Minibinder variants against a stony coral diphosphoinositol-polyphosphate diphosphatase

One loop arginine stood out in the binding site on this diphosphoinositol-polyphosphate diphosphatase from Scleractinia, because the starting design, a helical minibinder of 90 residues, met it with a cluster of acidic side chains. All structures here were modeled, and the effects on binding are estimates that no experiment has checked.

Target sequence: MIKNRLNSVRTKDKDGYTRRAGCICFKSEQEEEVLLVSSCRHPGRWVVPSGGVEPGEDSKEAAIREVVEEAGVRGTLGRFVGEFQNDVNQTRTAVYVLIVTEMLDKWEEDRTRSWFPIETAKEMLNAKPYQQQYLTKACKDR

Starting binder sequence: SLKEEAKEIAKKMAKLTFPKLNDAIEKLGILLAEMKASEKKRKKFIRIIGEFDGSVAPGGHNSPEAKNAKKDVAEDLAELFLEVLEELAQ

Backbone model:
């Protein structure tokens, strides 16, 4: 039974892997610029907005919520990019394309956000090779 | 001092295996709720855990990246616990 609200945000698949979701947020339908957010732990690093799936939501709902919370953006949810597994941390991340239609002035997490051309975004994610895979796959599927 | 003790606890946490560290993290989450840590501190806990869960460790459990990820989360959680204790002492 989930009795602790802090633990309830960490849902797991049958094999014990933590369920996560996130988005490759494009500035427009041309899919030439990607939104990245600063890392909380390492402010000089950029990351793809993503986080844990909460109880009672599916991966799409979690992906939408995470981009609002972390990056302050809303948009039209697009194609499913893929499900990306990290065996060391035992996580499984569902990634979607999102075409941004709204940029909020204030949002829950006070993180820096910025637009990057695709190739620059790949370079910004050098410290996060698994997240580079999200972007590479999204671009290949265009 | 409490600061020095928290650093020592963080060093011990950073040396746990991933299963034991994740078990400790879950127990800490329960403890923070039972202590009635403020919403701000509980949200900070979620952010710290999210960063850890999203960390990359391409070389496996013993890679420098895995060790750094464990060190980072252990330090952040020890610091958060001190902040909660200070908050509750007021």
């Amino acid at each position: 039974m989930i009795k602790n609200r802090l633990n309830s945000v960490r849902t797991k698949d049958k094999d014990g892997y933590t369920r996560r979701a996130g988005c490759i947020c494009f500035k427009s339908e041309q899919e030439e610029e990607v939104l990245l957010v600063s890392s909380c732990r390492h402010p000089g690093r950029w990351v793809v907005p993503s986080g844990g799936v909460e109880p009672g939501e599916d991966s799409k709902e979690a992906a939408i919520r995470e981009v609002v919370e972390e990056a302050g953006v809303r948009g039209t949810l697009g194609r499913f990019v893929g499900e990306f597994q990290n065996d060391v941390n035992q996580t499984r991340t569902a990634v979607y394309v999102l075409i941004v239609t709204e940029m909020l002035d204030k949002w829950e997490e006070d993180r820096t956000r910025s637009w990057f051309p695709i190739e620059t975004a790949k370079e910004m994610l050098n410290a996060k090779p698994y997240q580079q895979q999200y972007l590479t796959k999204a671009c290949k599927d265009r | 001092s409490l600061k020095e003790e928290a650093k020592e606890i963080a060093k011990k946490m950073a040396k746990l295996t991933f299963p034991k560290l994740n078990d400790a993290i879950e127990k800490l989450g329960i403890l923070l709720a039972e202590m009635k840590a403020s919403e701000k501190k509980r949200k900070k806990f979620i952010r710290i855990i999210g960063e850890f869960d999203g960390s990359v460790a391409p070389g496996g459990h013993n890679s420098p990246e895995a060790k750094n990820a464990k060190k980072d989360v252990a330090e952040d959680l020890a610091e958060l616990f001190l902040e909660v204790l200070e908050e509750l002492a007021q």

That arginine was target R41, paired with D72, E75 and D76 on binder helix 4. Binder helices 2 and 3 converged on target R10, and the loop after helix 3 lay against target V88 and Y130. Each mutant was built on and compared with the baseline, the best design up to that point. All replacements were in the binder, and they were carried forward only where stated.

The first mutant was E26L/F52Y/A66L. E26 on helix 2 had grazed target N7, R10 and K12, F52 on helix 3 had made a backbone hydrogen bond to target N89, and A66 on helix 4 had no regular partner. Predicted binding was greatly reduced. The mutant could not be placed reliably on the target, so the cause stayed uncertain, although removing an acid beside basic residues may have contributed.

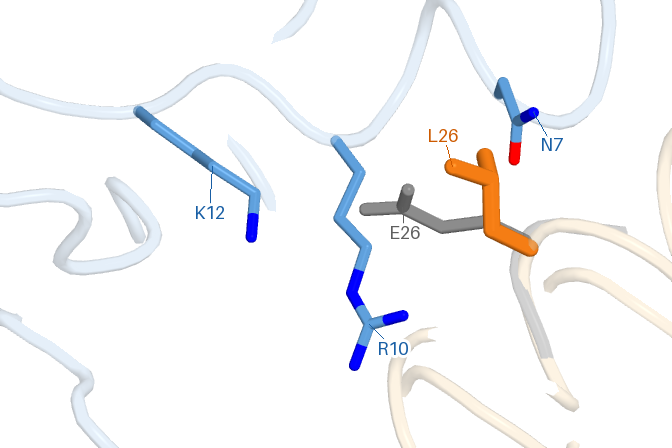
E26L superposed on the baseline near target N7, R10 and K12, with the old side chain gray, the new one orange and target residues blue. Each close-up shows one of several predicted models, with close polar atoms joined by dashes; the discussion ignores those that don't recur across predictions.

In I25H/F52Y/S55F, the same tyrosine came with replacements at I25, which had brushed target R10, and S55, which had lain at the edge of target N86, N89 and K128. This mutant was expected to be a much weaker binder. Again no dependable binding arrangement emerged. F52Y was common to both mutants, but it was never tested alone.

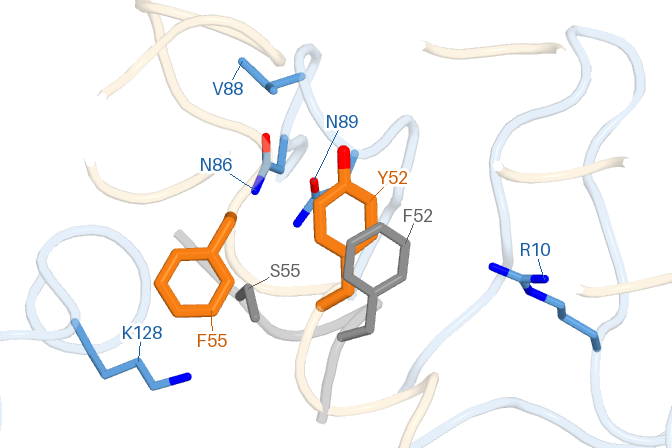
S55F and F52Y superposed on the baseline, with target R10, N86, V88, N89 and K128.

I46K/N68E changed a helix 3 residue in faint contact with target V9 and a helix 4 residue without a consistent partner. Computed binding went up, and the mutant became the baseline. K46 made no lasting contact in this model, whereas E68 formed a salt bridge with target R45, a plausible source of the gain.

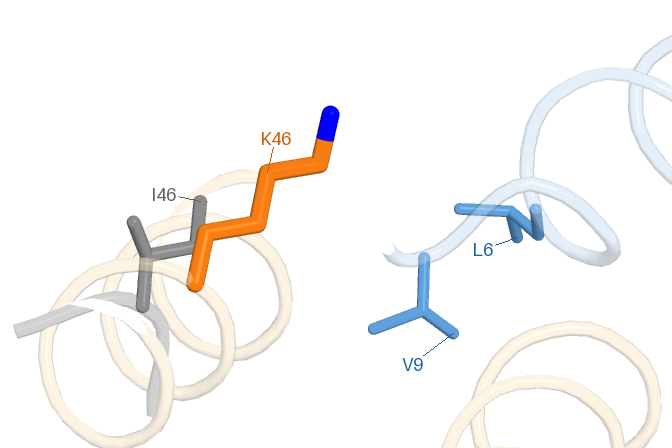
I46K with target L6 and V9.

F45I/A57Q replaced a helix 3 ring that had rested on target V9 and a loop alanine that had rested on target V88. The predicted effect was negative. I45 lost touch with the target, while Q57 reached target K128 and P129 and hydrogen-bonded to the backbone of target Y130. These additions apparently did not make up for the lost nonpolar packing.

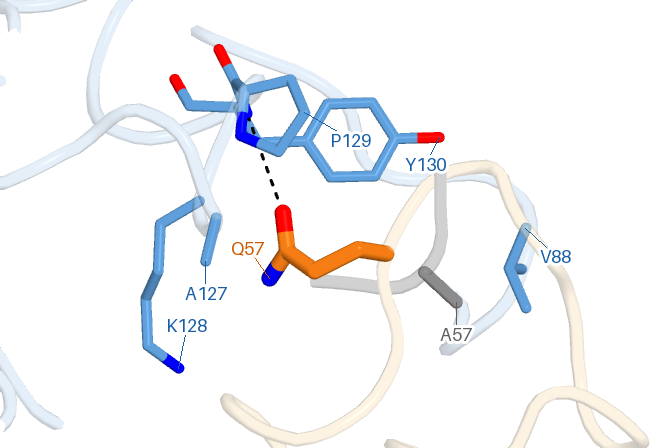
A57Q with target V88, K128, P129 and Y130.

E68Y alone exchanged the glutamate paired with target R45 for an aromatic residue. Computed binding went down. The tyrosine found no stable partner, which suggested that the salt bridge had been useful in this baseline.

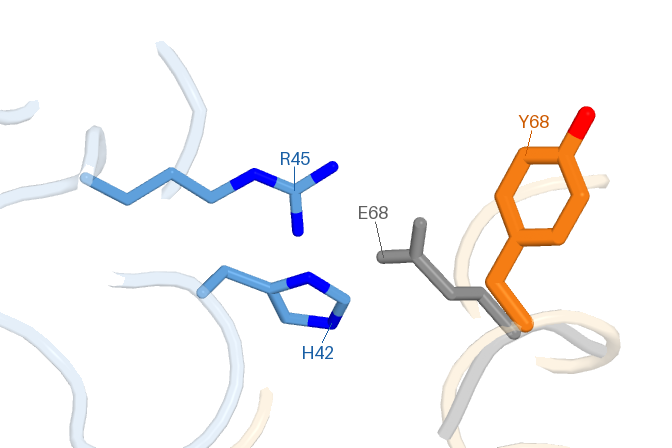
E68Y with target H42 and R45.

N22Q/S55D lengthened the helix 2 amide bonded to target R10 and put a charge at S55, which now had a backbone hydrogen bond to target N86. The pair was computed to be unfavorable. Q22 still bonded to target R10, and D55 made a backbone hydrogen bond to target N89 and a salt bridge with target K128. The contacts did not explain the decline.

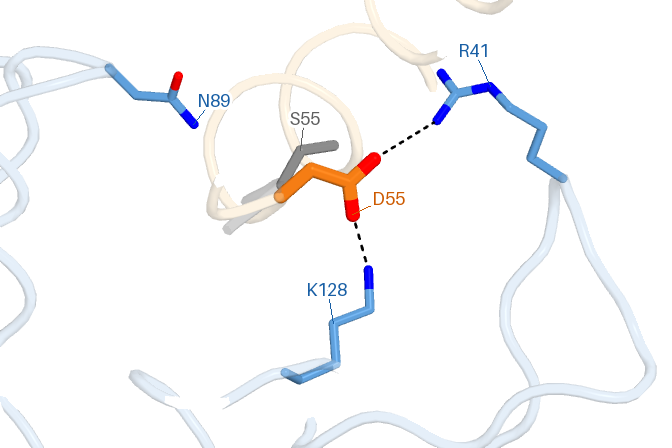
S55D with target R41, N89 and K128.

Next came F18L/D72E. F18 on helix 2 had covered target V88 and N89, and D72 had paired with target R41 and hydrogen-bonded to target H42. Predicted binding was reduced. L18 retained only target V88, and E72 moved its salt bridge to target R45 while still touching target R41 and H42. Either the smaller hydrophobic surface or the redirected acid could have been responsible.

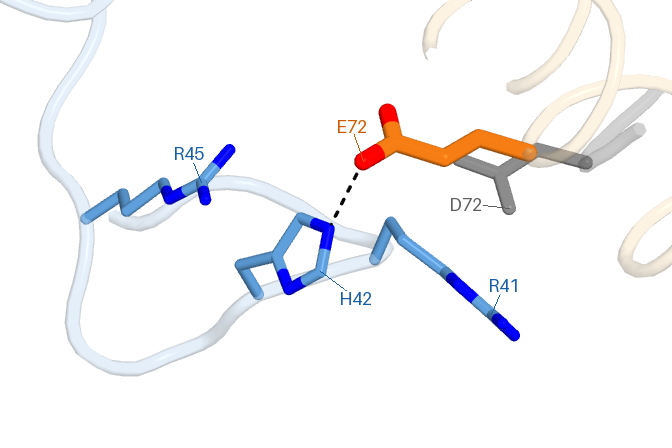
D72E with target R41, H42 and R45.

E26D shortened an acid that, in this baseline, lay against target V9 and paired with target R10. The predicted effect was positive, and D26 was carried forward. The aspartate formed salt bridges with both target R10 and K12, while binder N22 and I25 gained contacts with that arginine. The shorter side chain probably let helix 2 sit more snugly against this basic loop.

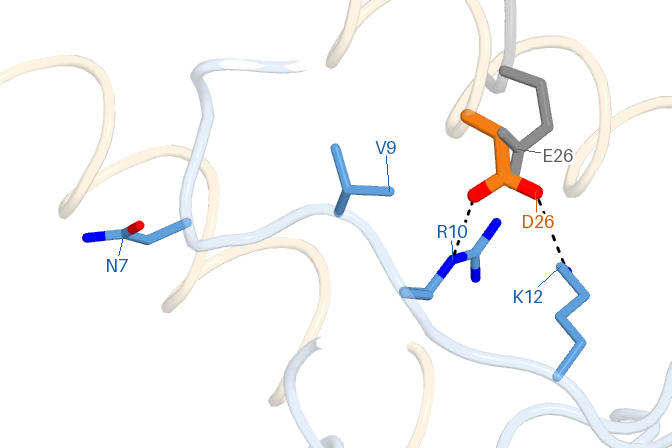
E26D with target N7, V9, R10 and K12.

D53Y/E68D altered the helix 3 aspartate paired with target R10 and the glutamate that met target H42 and R45. Computed binding went down sharply. Y53 lay against target R10 and T91 and hydrogen-bonded to the arginine, which lost its hydrogen bond from binder N22 and its packing with binder I25. D68 held no steady contact. The ring may have crowded helix 2, and the shorter acid seemed unable to reach its partner.

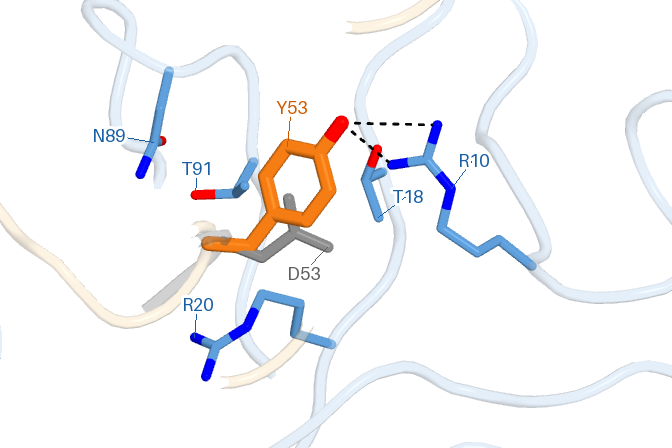
D53Y with target R10, T18, R20, N89 and T91.

In L32R/R47W, the original helix 2 leucine had skimmed target L6, and the helix 3 arginine had leaned on target E108. The predicted effect was strongly negative. The model was too uncertain to assign new contacts, though a bulky, neutral tryptophan would plausibly suit that acidic neighbor less well than arginine.

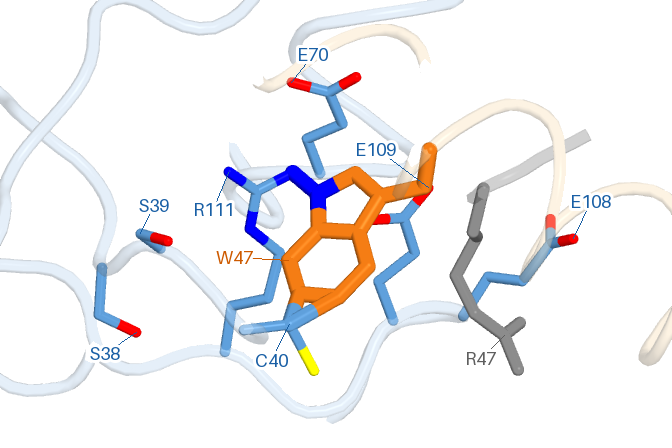
R47W with target C40, E70, E108, E109 and R111.

A57G/H61E changed two binder loop residues that had both packed against target V88. This mutant was expected to be a stronger binder and took over as the baseline. Both new residues touched that valine only lightly, but elsewhere binder G29 gained a backbone hydrogen bond to target S8, and binder R42 engaged target R5 and N7. The benefit may therefore have come indirectly, from a shift in how the binder sat.

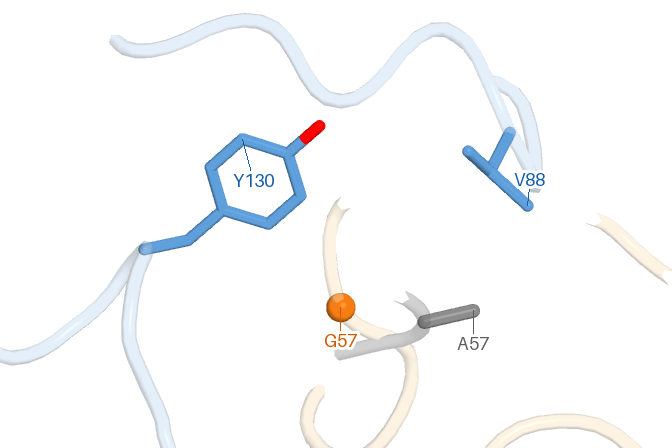
A57G with target V88 and Y130.

I25W/E51Q enlarged the residue lying on target R10 and neutralized a helix 3 glutamate that had hydrogen-bonded to target S39 and rested against target R41. The combination was computed to be highly unfavorable. W25 stayed on target R10, but Q51 let go of both partners and only grazed the target. A neutral amide may have fitted this basic region poorly, although the tryptophan's bulk could also have mattered.

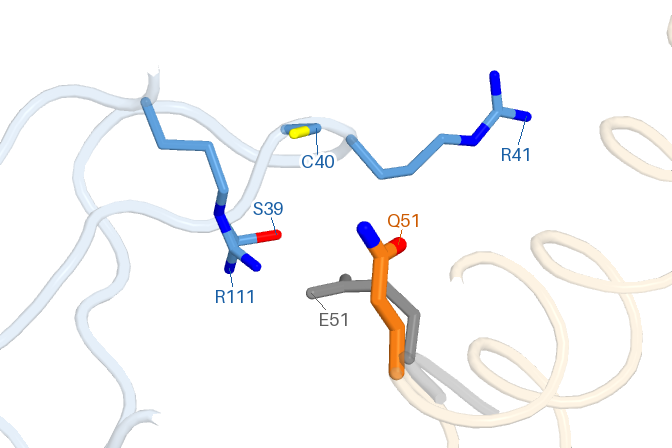
E51Q with target S39, C40, R41 and R111.

The single replacement D53W removed an aspartate that paired with target R10 and touched target T91. Predicted binding was greatly reduced. The tryptophan spread across target R10, T18, R20, N89 and T91, while binder N22 and I25 lost contacts with target R10, as they had with tyrosine here. A large ring seemed to gain its own contacts at the expense of helix 2.

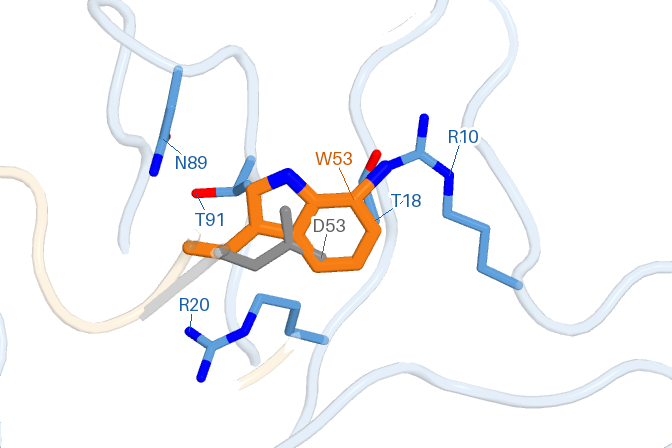
D53W with target R10, T18, R20, N89 and T91.

D53A/G54T/E61Y changed the same aspartate along with G54, which had a backbone hydrogen bond to target Q131, and E61, which scarcely reached target V88. Predicted binding was improved, and all three replacements entered the baseline. A53 nestled against target R20, T54 made backbone and side-chain hydrogen bonds to target K128, and Y61 rested on target V88. Helix 2 gained contacts with target S8, V9 and N89, although binder A33 left target R5 and the salt bridge from binder E68 disappeared. Small size at position 53 appeared to matter more than charge.

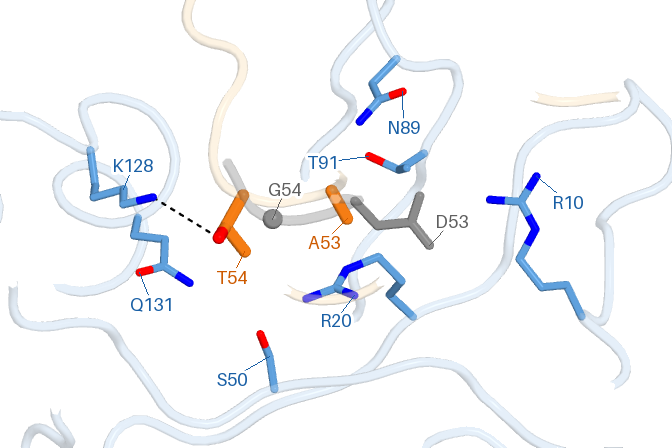
D53A and G54T with target R10, R20, T91, K128 and Q131.

F18W/S55E replaced the phenylalanine on target V88 and a serine now just within reach of target K128. The mutant was expected to be a weaker binder. E55 formed salt bridges with target R45 and K128, but W18 had no persistent contact, and binder N22 and F52 lost their hydrogen bonds to target N89. Those losses probably outweighed the new charge pairs.

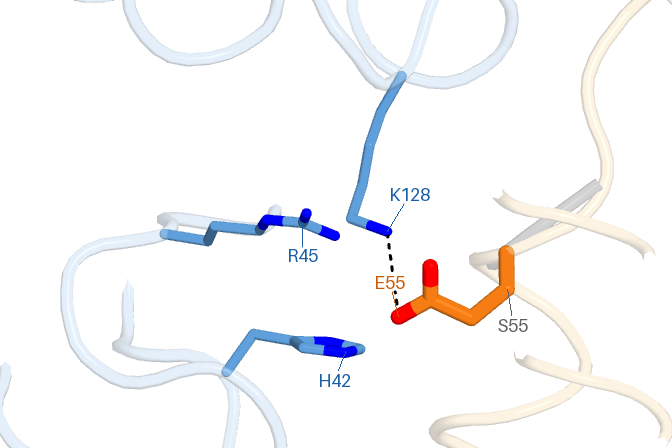
S55E with target H42, R45 and K128.

Y61E put glutamate back in place of the tyrosine lying on target V88. Predicted binding was essentially unchanged, and the baseline kept Y61. The glutamate made only glancing contact with the valine, and some binder contacts with target N89 lapsed. This implied that the earlier triple mutant owed its gain mainly to D53A, G54T or both.

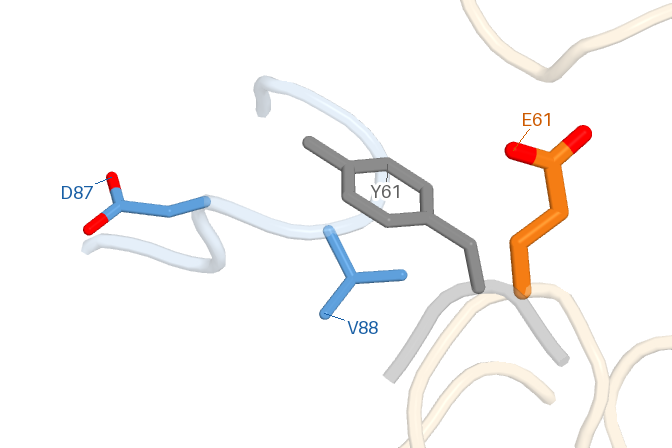
Y61E with target D87 and V88.

P19S/R42K/T54G involved a helix 2 proline that brushed target Q90, the helix 3 arginine engaging target N4, R5, N7 and S8, and the threonine bonded to target K128. Computed binding went down. S19 had no regular partner, K42 retained only its packing on target S8, and G54 kept just the backbone bond. The missing guanidinium and hydroxyl hydrogen bonds were a likely cause, though their shares could not be separated.

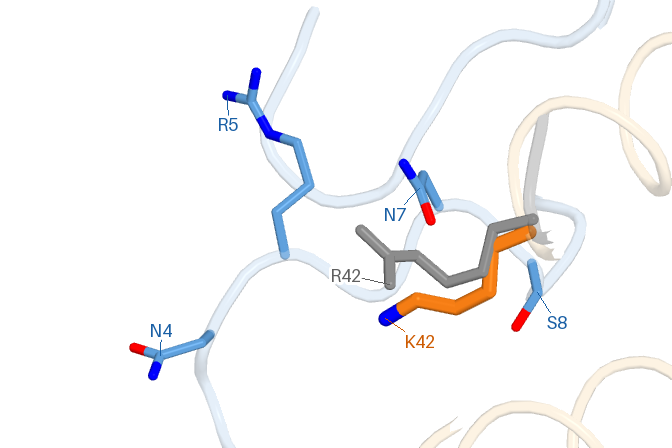
R42K with target N4, R5, N7 and S8.

P58D/D76Q exchanged a loop proline seated on target P129 and Y130 and an aspartate paired with target R41. The predicted effect was strongly negative. No trustworthy structure of the complex resulted. Putting a charge against the target's rings and taking one away from its arginine were both plausible costs.

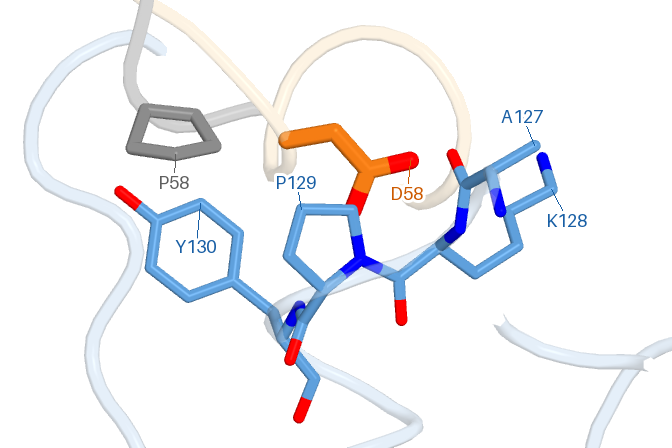
P58D superposed on the baseline, with target A127, K128, P129 and Y130.

A53T/D76E enlarged the alanine against target R20 and lengthened that same partner of target R41. This mutant was expected to be a far weaker binder. T53 still touched target R20, and E76 kept the salt bridge but not the packing. Binder F18 left target V88, and binder N22 lost its bonds to target N89. One or both replaced positions seemed to have little room for extra atoms.

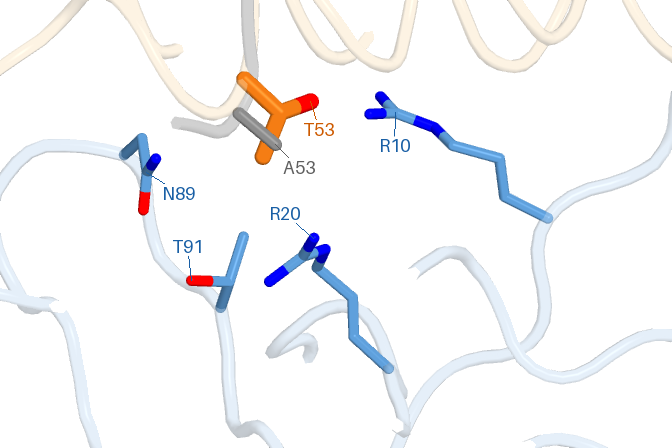
A53T with target R10, R20, N89 and T91.

The best design overall was the baseline established by D53A/G54T/E61Y. It differed from the start by E26D/I46K/D53A/G54T/A57G/H61Y/N68E and was expected to be a much stronger binder, with a confidently modeled interface.

Final binder sequence: SLKEEAKEIAKKMAKLTFPKLNDAIDKLGILLAEMKASEKKRKKFKRIIGEFATSVGPGGYNSPEAKEAKKDVAEDLAELFLEVLEELAQ

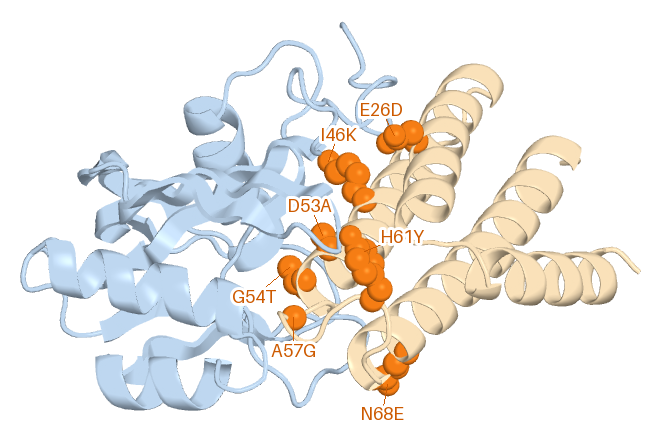
The whole final complex, with the target pale blue, the binder pale orange and side chains that differ from the start as orange spheres.

Against this largely basic site, the predictions favored acids of the right length in particular places. The clearest case was aspartate at binder position 26, facing target R10 and K12. Binder D72, E75 and D76 surrounded target R41, and binder E51 bonded to target S39. Glutamate was preferred to tyrosine at position 68, although its salt bridge was absent from the final model. In that model, binder K46 paired with target E54 and E69 despite the nearby target R65, binder R47 paired with target E108, and binder R42 hydrogen-bonded to the target's N-terminal loop.

The predictions also favored a small residue at binder position 53, threonine at 54 for target K128, asparagine at 22 between target R10 and N89, and nonpolar packing from binder F18, I25, F45, F52 and P58. Most of these preferences rested on mutants with several replacements. Position 61 accepted either tyrosine or glutamate. The changes to avoid, on this computed evidence, were large rings at 53 and, less certainly, acids at 55, neutral residues at 51 or 76, and longer acids at 72 or 76.